The binder covers a patch of riboflavin kinase from Candidatus Woesearchaeota, an enzyme that phosphorylates riboflavin to make FMN; the chain used here may be one domain of it. The patch combines a short, positively charged helix carrying a tyrosine, the loop that follows it, a second loop with greasy side chains, and a lysine on a neighboring strand. Every structure and every binding outcome described here was computed by a model; none was measured at the bench.

Target sequence: MKITGIVFSGLKEASVYMRMPEYKEKFNSALGFVPFEGTLNLKISDEDTLQVAKLEPITIEGFSIGEKKFGAVTCHKVIVAGKKCAIIVAENSRYKKYNISAIEIAAPVSMREYLNVKDGDSVEVELLGI
Starting binder: SKADLLDISKLSADEKIEFLDFVDKRKEGTFEMTPETREKIQKLLEKVNKRLGLNLTFEEFDEIIQELAEEEKAEQQ

Here is the predicted structure of the unmutated complex.
Amino acid sequence: MKITGIVFSGLKEASVYMRMPEYKEKFNSALGFVPFEGTLNLKISDEDTLQVAKLEPITIEGFSIGEKKFGAVTCHKVIVAGKKCAIIVAENSRYKKYNISAIEIAAPVSMREYLNVKDGDSVEVELLGI
Amino acid sequence: SKADLLDISKLSADEKIEFLDFVDKRKEGTFEMTPETREKIQKLLEKVNKRLGLNLTFEEFDEIIQELAEEEKAEQQ
């Protein structure tokens, strides 16, 4: 199944985790790549948000290193322009809290550069595991 | 509190994203209310008032942003 999203500058819900070294190996194990330290952020329809919610989850459980606690992260494998990527959903995502129909996509490279897209451009995403 | 003056769930997706971006900027220790930032907040407020039939003042809207920023900082502990 394929959906179309509009590129925007997101709320940095997932990209914060992409920059944290504590998550890098966990993402690599879960996804098969170490994410670029940023996300491709897409506004999508309410209908497509419901389809994303049906995707098979891959969960990075919350963990602790000493007294520092690190929240859980849910991933959904997708394809963007033939590249293996993932939708990333933080445990306390404000997109879910405020019912915002948007997704943040992690990839092994900057997808903005790879696709040569900017805010307002359309991007197609192939949903996997329905 | 001023948060009761606005039901965030009634904002459009774009309004929510822009509003929450102002919340994030407010959480920064270096935040400064420049004329440029004030103008951007005022434009969002005008859209929200018109679309939802509200009469929020800039001061009320700005205080809503501040209160949510403080709540989110407290939750990040």

In the starting model, the binder's first helix did most of the work. Its Asp14 formed a salt bridge with the target's Lys43, and its Asp24 formed another with the target's Arg94. The side chain of binder Lys16 hydrogen-bonded to the backbone of target Tyr98 and Asn99 and lay against Ile100. Binder Ile17 nestled among target Phe8, Lys43 and Ile100, while binder Leu20 met Leu11 and Tyr98. Binder Lys27 sat near Arg94, like charge beside like. From outside that helix, Ile8 in a loop touched Tyr98, and Glu72 on the third helix made a second salt bridge to Arg94.

The first trial was E72A, on the binder's third helix, where Glu72 paired with the target's Arg94. Given this substitution, the binder was predicted to bind far worse, and the starting design stayed the best so far. Ala72 made no lasting contact, and Lys16 lost its hydrogen bond to the backbone of Asn99. The likely reason was the loss of a negative charge facing Arg94.

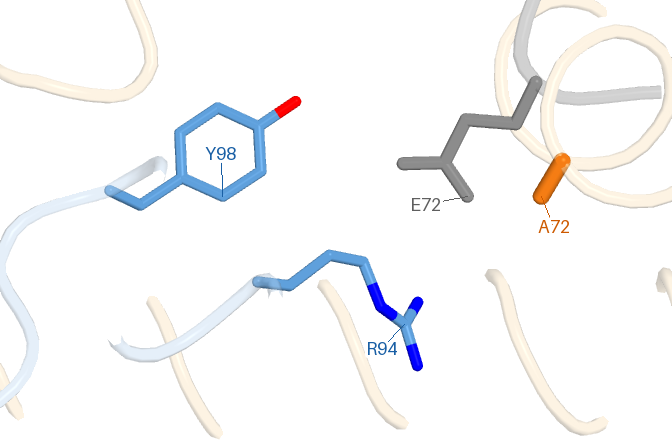
Close-up of E72A, with the old side chain in gray, the new one in orange and the target's Arg94 and Tyr98 in blue. Here and below, any dashes link polar atoms that lie close in one sampled model; only those that persist from model to model count as bonds in the text.

The next trial joined two first-helix substitutions, D14W and I17W. Asp14 had bridged to the target's Lys43, and Ile17 had sat among Phe8, Lys43 and Ile100. One would expect this variant to bind much more weakly than the best design so far, which was kept. The model settled on no reliable placement, so there were no contacts to interpret; two bulky aromatic rings may simply have been too large here.

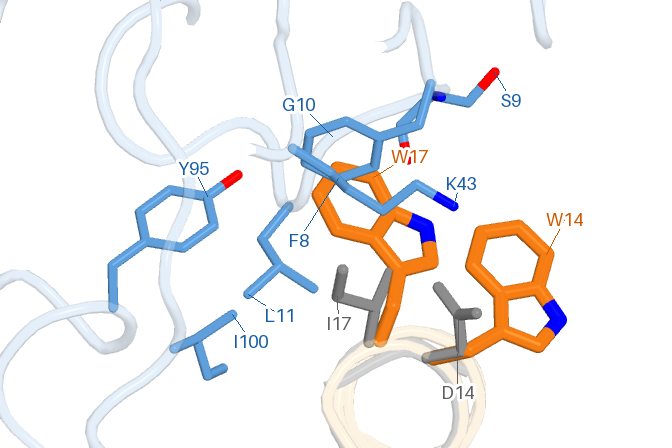
Close-up of D14W and I17W, the variant laid onto the earlier design's pose, with target residues including Phe8, Leu11, Lys43 and Ile100.

Then came E67S with E72I, both on the third helix. Glu67 had no lasting contact with the target; Glu72 held Arg94. Predicted recognition of the target was far poorer than in the best design so far, which remained in place. Ile72 only grazed Arg94, and Ser67 touched nothing. An uncharged side chain could not replace the salt bridge, which probably mattered, though the pair was not separated.

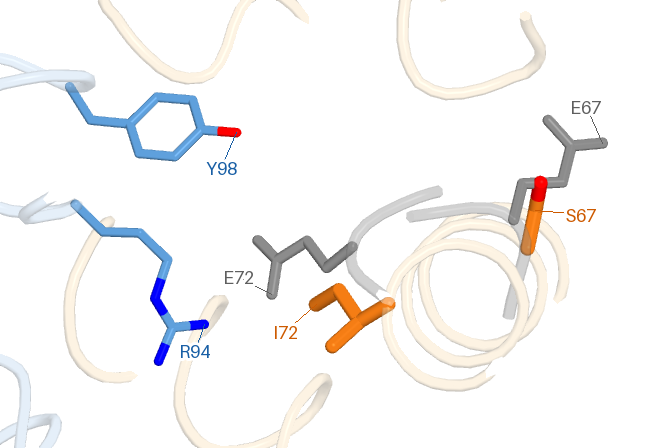
Close-up of E67S and E72I, with the target's Arg94 and Tyr98.

A3K changed a loop residue near the start of the binder that had no lasting contact with the target. With this substitution the binder was predicted to bind about as well as before, and the best design so far was retained. Lys3 found no partner either, which fits a position outside the interface.

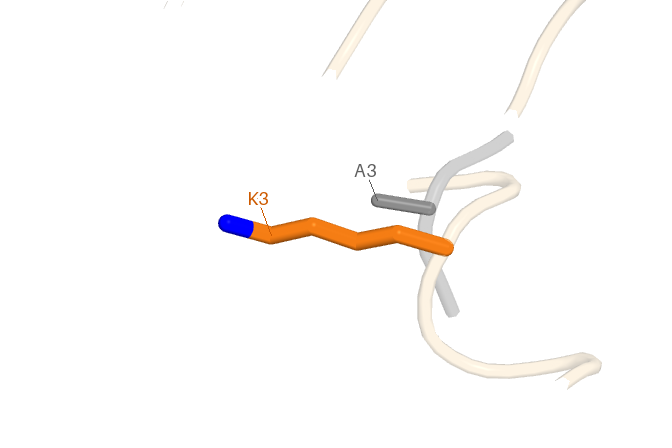
Close-up of A3K, with no target residue close enough to be drawn.

D14E and K27V were tried together on the first helix. Asp14 bridged to the target's Lys43; Lys27 sat near Arg94. One would expect the double variant to bind far more weakly, so it was set aside. No dependable pose emerged. Glutamate keeps the charge of aspartate but is longer, and valine removes a positive charge; the model did not show which change did the harm.

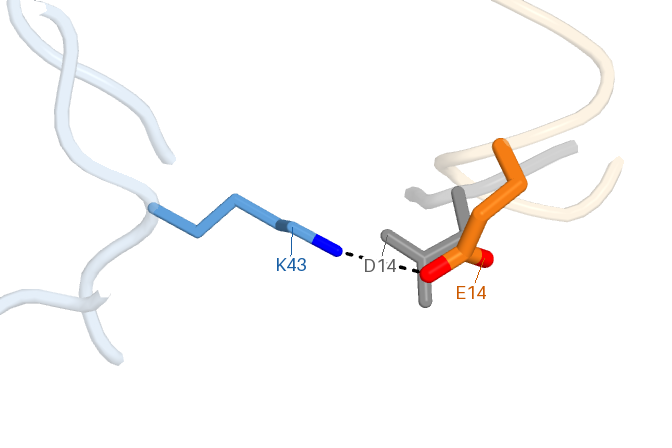
Close-up of D14E, with the target's Lys43.

D24K reversed the charge at a first-helix position where Asp24 had formed a salt bridge with the target's Arg94. Recognition of the target was predicted to be far poorer, and the best design so far stood. Lys24 hydrogen-bonded to the backbone of Leu11, and binder Glu75 gained a salt bridge with Lys97, but Lys16 lost its bond to Asn99 and Ile17 left Lys43. Placing a second positive charge near Arg94 was the probable cost.

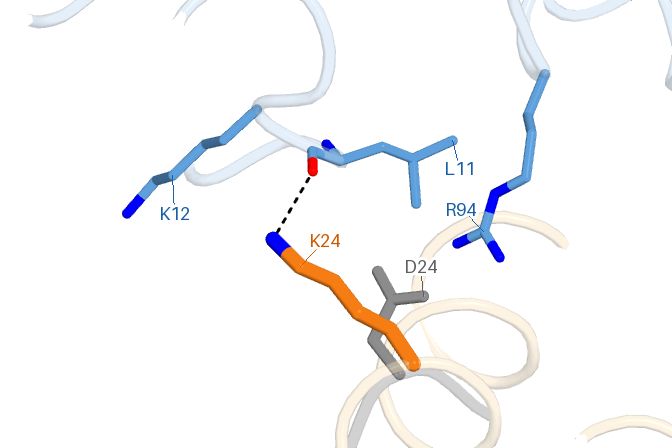
Close-up of D24K, with the target's Leu11, Lys12 and Arg94.

K16M replaced the first-helix lysine whose side chain bonded to the backbone of the target's Tyr98 and Asn99 and rested on Ile100. The binder was predicted to bind far worse with it, so Lys16 was kept. Met16 still lay against Tyr98 and Ile100, and Glu72 and Glu75 gained polar contacts with Tyr98 and Lys97. Methionine cannot make the lysine's hydrogen bonds, and that loss probably outweighed the gains.

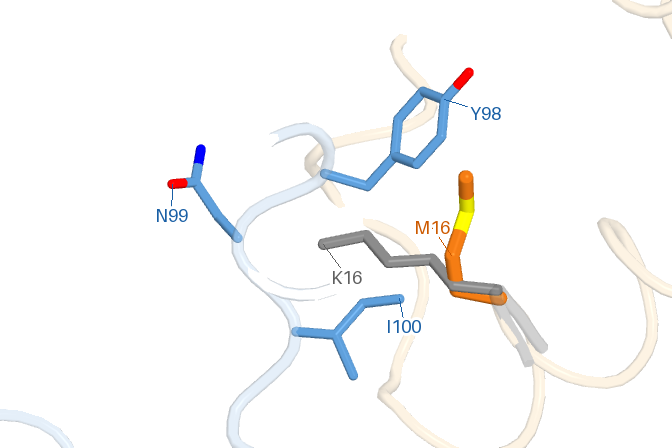
Close-up of K16M, with the target's Tyr98, Asn99 and Ile100.

L68I and E72I were paired on the third helix. Leu68 had brushed the target's Tyr98, and Glu72 had bridged to Arg94. One would expect this variant to bind much more weakly than the best design so far, which carried on unchanged. The pose was too uncertain to read. Losing the charge at position 72 was a plausible cause, but the trial did not isolate it.

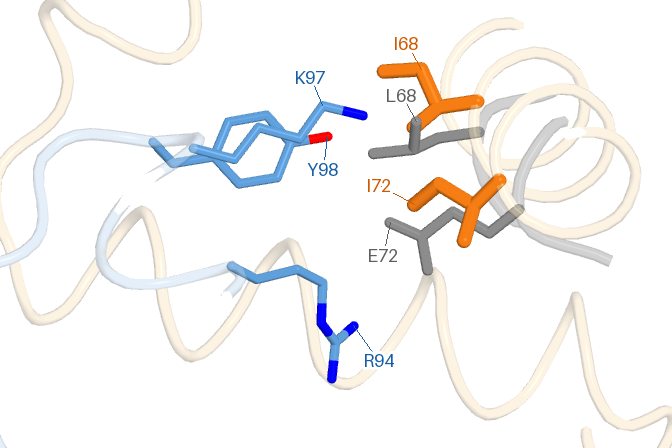
Close-up of L68I and E72I, with the target's Arg94, Lys97 and Tyr98.

K27L removed the first-helix lysine lying near the target's Arg94. Predicted recognition was poorer, plainly though not drastically, and the best design so far was retained. Leu27 made no lasting contact. Glu75 gained a salt bridge with Lys97, while Lys16 lost its bond to Asn99. Relief from like charges might have been expected to help; the contacts did not settle why it failed to.

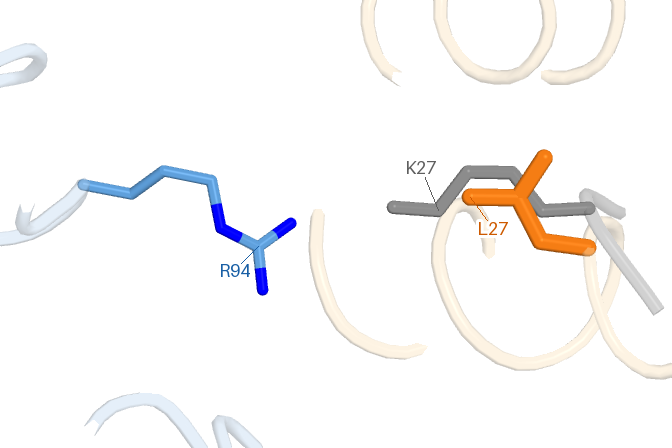
Close-up of K27L, with the target's Arg94.

E72R put a positive side chain where Glu72 had paired with the target's Arg94. The binder was predicted to bind far worse with this substitution, and Glu72 stayed. No trustworthy pose was produced, but arginine facing arginine would be expected to repel.

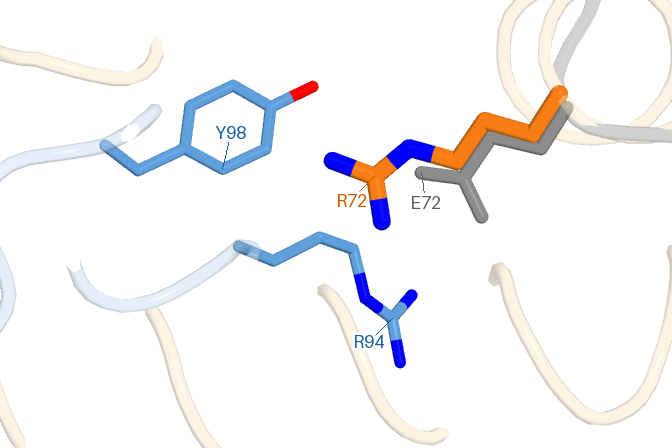
Close-up of E72R, the variant laid onto the earlier design's pose, with the target's Arg94 and Tyr98.

D14N and L20R were made together on the first helix. Asp14 bridged to the target's Lys43, and Leu20 sat against Leu11 and Tyr98. One would expect far weaker binding from the pair, so neither was carried forward. The placement was again unreliable. One change removed a charge and the other put a charge in a greasy spot; either could have hurt.

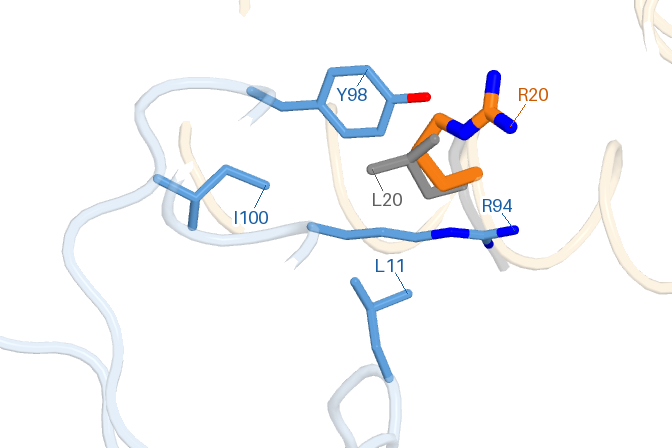
Close-up of L20R, with the target's Leu11, Arg94, Tyr98 and Ile100.

A13N altered a first-helix alanine that had no lasting contact with the target. Recognition was predicted to be better than in the best design so far, and A13N was carried forward. The Asn13 side chain hydrogen-bonded to the backbone of Ser101 and lay against that residue, while Ile17 also reached Leu11. A polar side chain able to hydrogen-bond probably put an idle position to use.

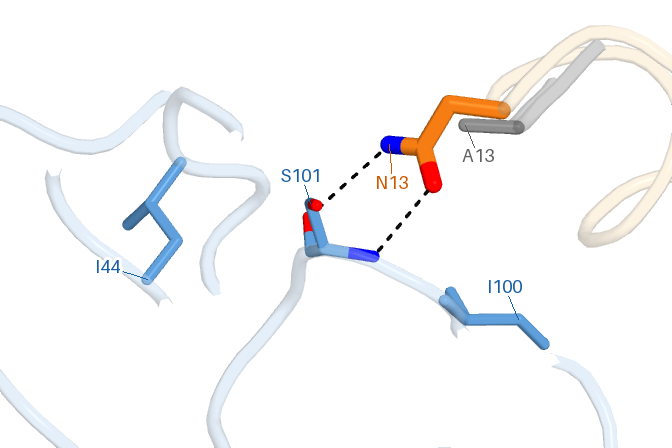
Close-up of A13N, with the target's Ile44, Ile100 and Ser101.

I8H, now on the Asn13 design, replaced the loop isoleucine that touched the target's Tyr98. The binder was predicted to bind worse, and Ile8 was kept. His8 held no lasting contact. The more polar histidine probably suited the tyrosine's face less well than the greasy isoleucine.

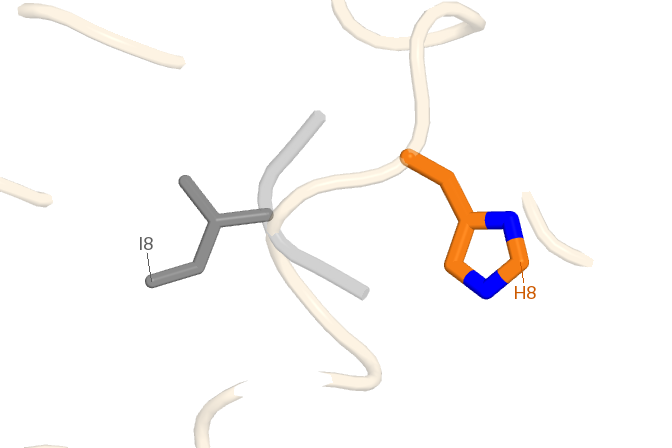
Close-up of I8H, the old binder laid onto the new pose, with no target residue close enough to be drawn.

K16A and L20V shortened two first-helix side chains. Lys16 bonded to the backbone of the target's Tyr98 and Asn99 and covered Ile100; Leu20 met Leu11 and Tyr98. One would expect the double variant to bind much more weakly, so the Asn13 design remained the best so far. Ala16 kept only Ile100, whereas Val20 touched Leu11, Arg94 and Tyr98. The lysine's lost hydrogen bonds were the likelier cause, though the two changes were not tested apart.

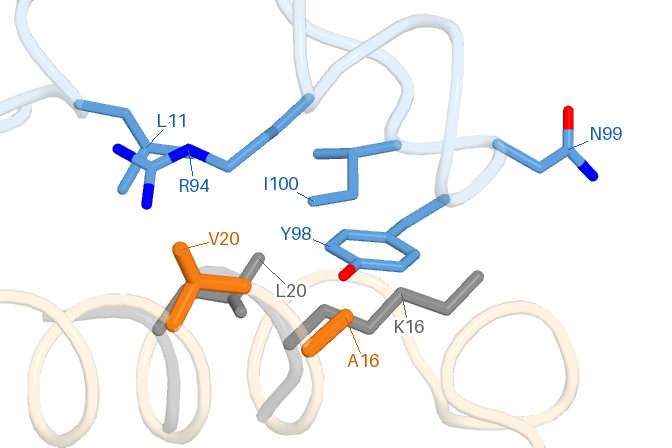
Close-up of K16A and L20V, with the target's Leu11, Arg94, Tyr98, Asn99 and Ile100.

D21Q changed a first-helix residue that skimmed the target's Gly10 and Leu11. Predicted recognition was about equal to that of the best design so far, which was left as it was. Gln21 gained a side-chain hydrogen bond to the backbone of Ser9, but Ile17 lost Leu11; the two may have offset each other.

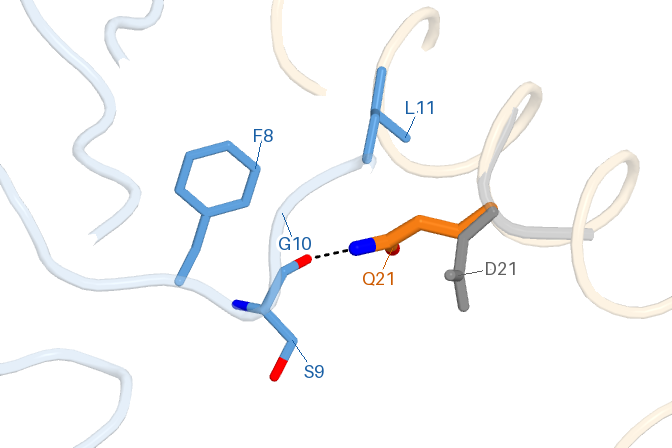
Close-up of D21Q, with the target's Phe8, Ser9, Gly10 and Leu11.

I17V and E72P came together. Ile17 sat among the target's Phe8, Leu11, Lys43 and Ile100, and Glu72 bridged to Arg94. With both, the binder was predicted to bind worse, and they were dropped. The whole pose shifted. Val17 kept all its neighbors but Lys43, while Pro72 touched nothing. The missing salt bridge probably contributed, but the shift blurred the comparison.

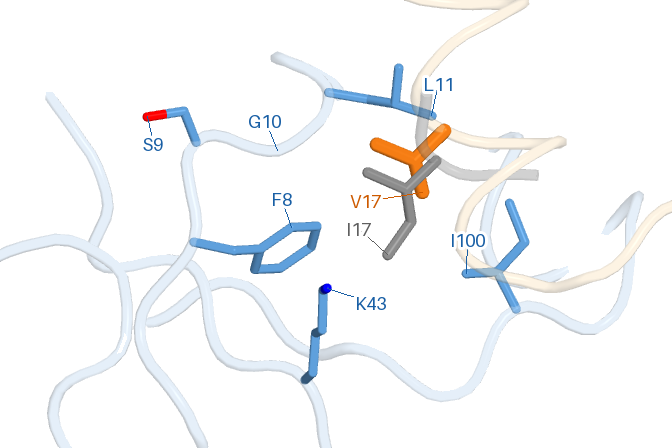
Close-up of I17V, with target residues including Phe8, Leu11, Lys43 and Ile100.

S9K and N13F were tried as a pair. Ser9, in the loop before the first helix, had no lasting contact; Asn13 bonded to the backbone of the target's Ser101. One would expect this variant to bind more tightly than the best design so far, and both substitutions were carried forward. Lys9 lay against Tyr98, and Phe13 reached Phe8, Lys43, Ile100 and Ala102, although Asp14 lost its salt bridge with Lys43. The added greasy contact probably helped, but the trial could not divide credit between the two.

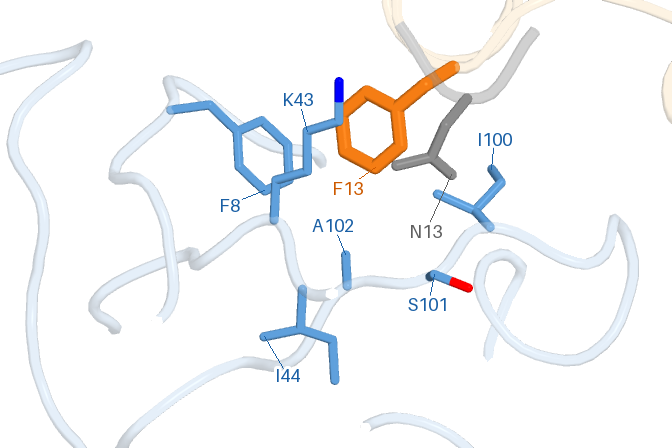
Close-up of N13F, with target residues including Phe8, Lys43, Ile100 and Ala102.

F13V then trimmed that phenylalanine, which touched the target's Phe8, Lys43, Ile100 and Ala102. Recognition was predicted to be about the same, so Phe13 stayed. Val13 touched only Lys43, but Asp14 regained its salt bridge there and Ile17 returned to Lys43 while leaving Ile100. These exchanges may have balanced.

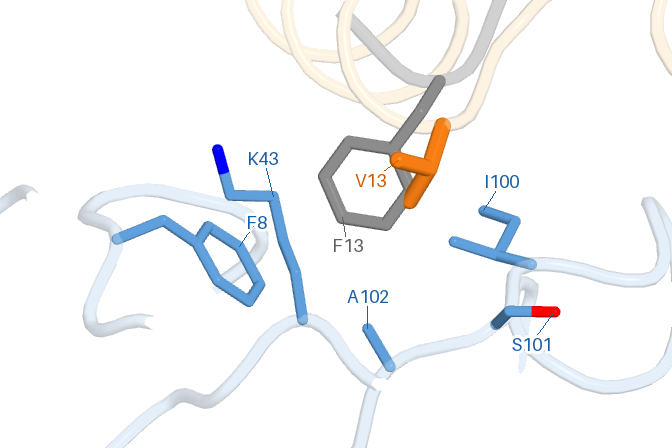
Close-up of F13V, with target residues including Phe8, Lys43, Ile100 and Ala102.

The best design overall was therefore the starting binder with S9K and A13F, predicted to bind far better than the start.

Final binder: SKADLLDIKKLSFDEKIEFLDFVDKRKEGTFEMTPETREKIQKLLEKVNKRLGLNLTFEEFDEIIQELAEEEKAEQQ

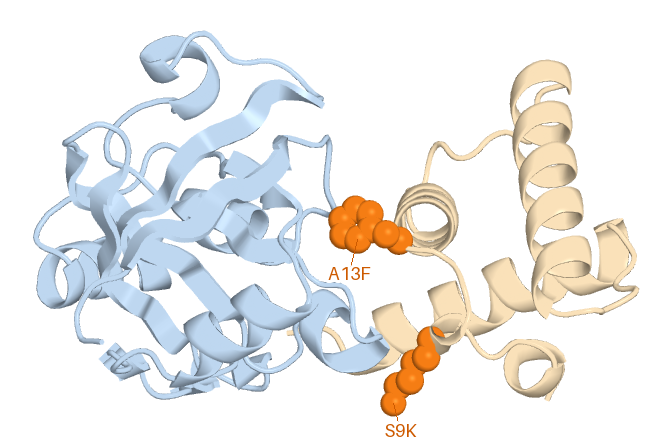
The whole final complex, with the target in pale blue, the binder in pale orange and the side chains that differ from the start as orange spheres.

Taken together, the predictions favored a binder that answers the target's Arg94 with negative charge. Glu72 and Asp24 both served there, and a lone change to alanine or arginine at 72, or to lysine at 24, was costly. Removing nearby Lys27 did not help, so a like charge at the edge was not by itself a reason for replacement. Position 16 favored a lysine, able to hydrogen-bond to the backbone of Tyr98 and Asn99; methionine kept greasy contact but not the predicted binding.

Around Phe8, Leu11, Tyr98 and Ile100, the predictions favored greasy side chains of moderate size. Ile8 was better than histidine, while Ile17 and Leu20 were changed only alongside other residues, so their exact needs remain open. Position 13 rewarded contact: asparagine improved on alanine, and phenylalanine and valine came out about level. Lys9 was tested only with Phe13, so its own value is unknown. Asp14 is also unresolved: every change there came with another, and its salt bridge to Lys43 was absent from the best model. The clearest things to avoid were positive charge at positions 24 and 72 and the loss of Lys16.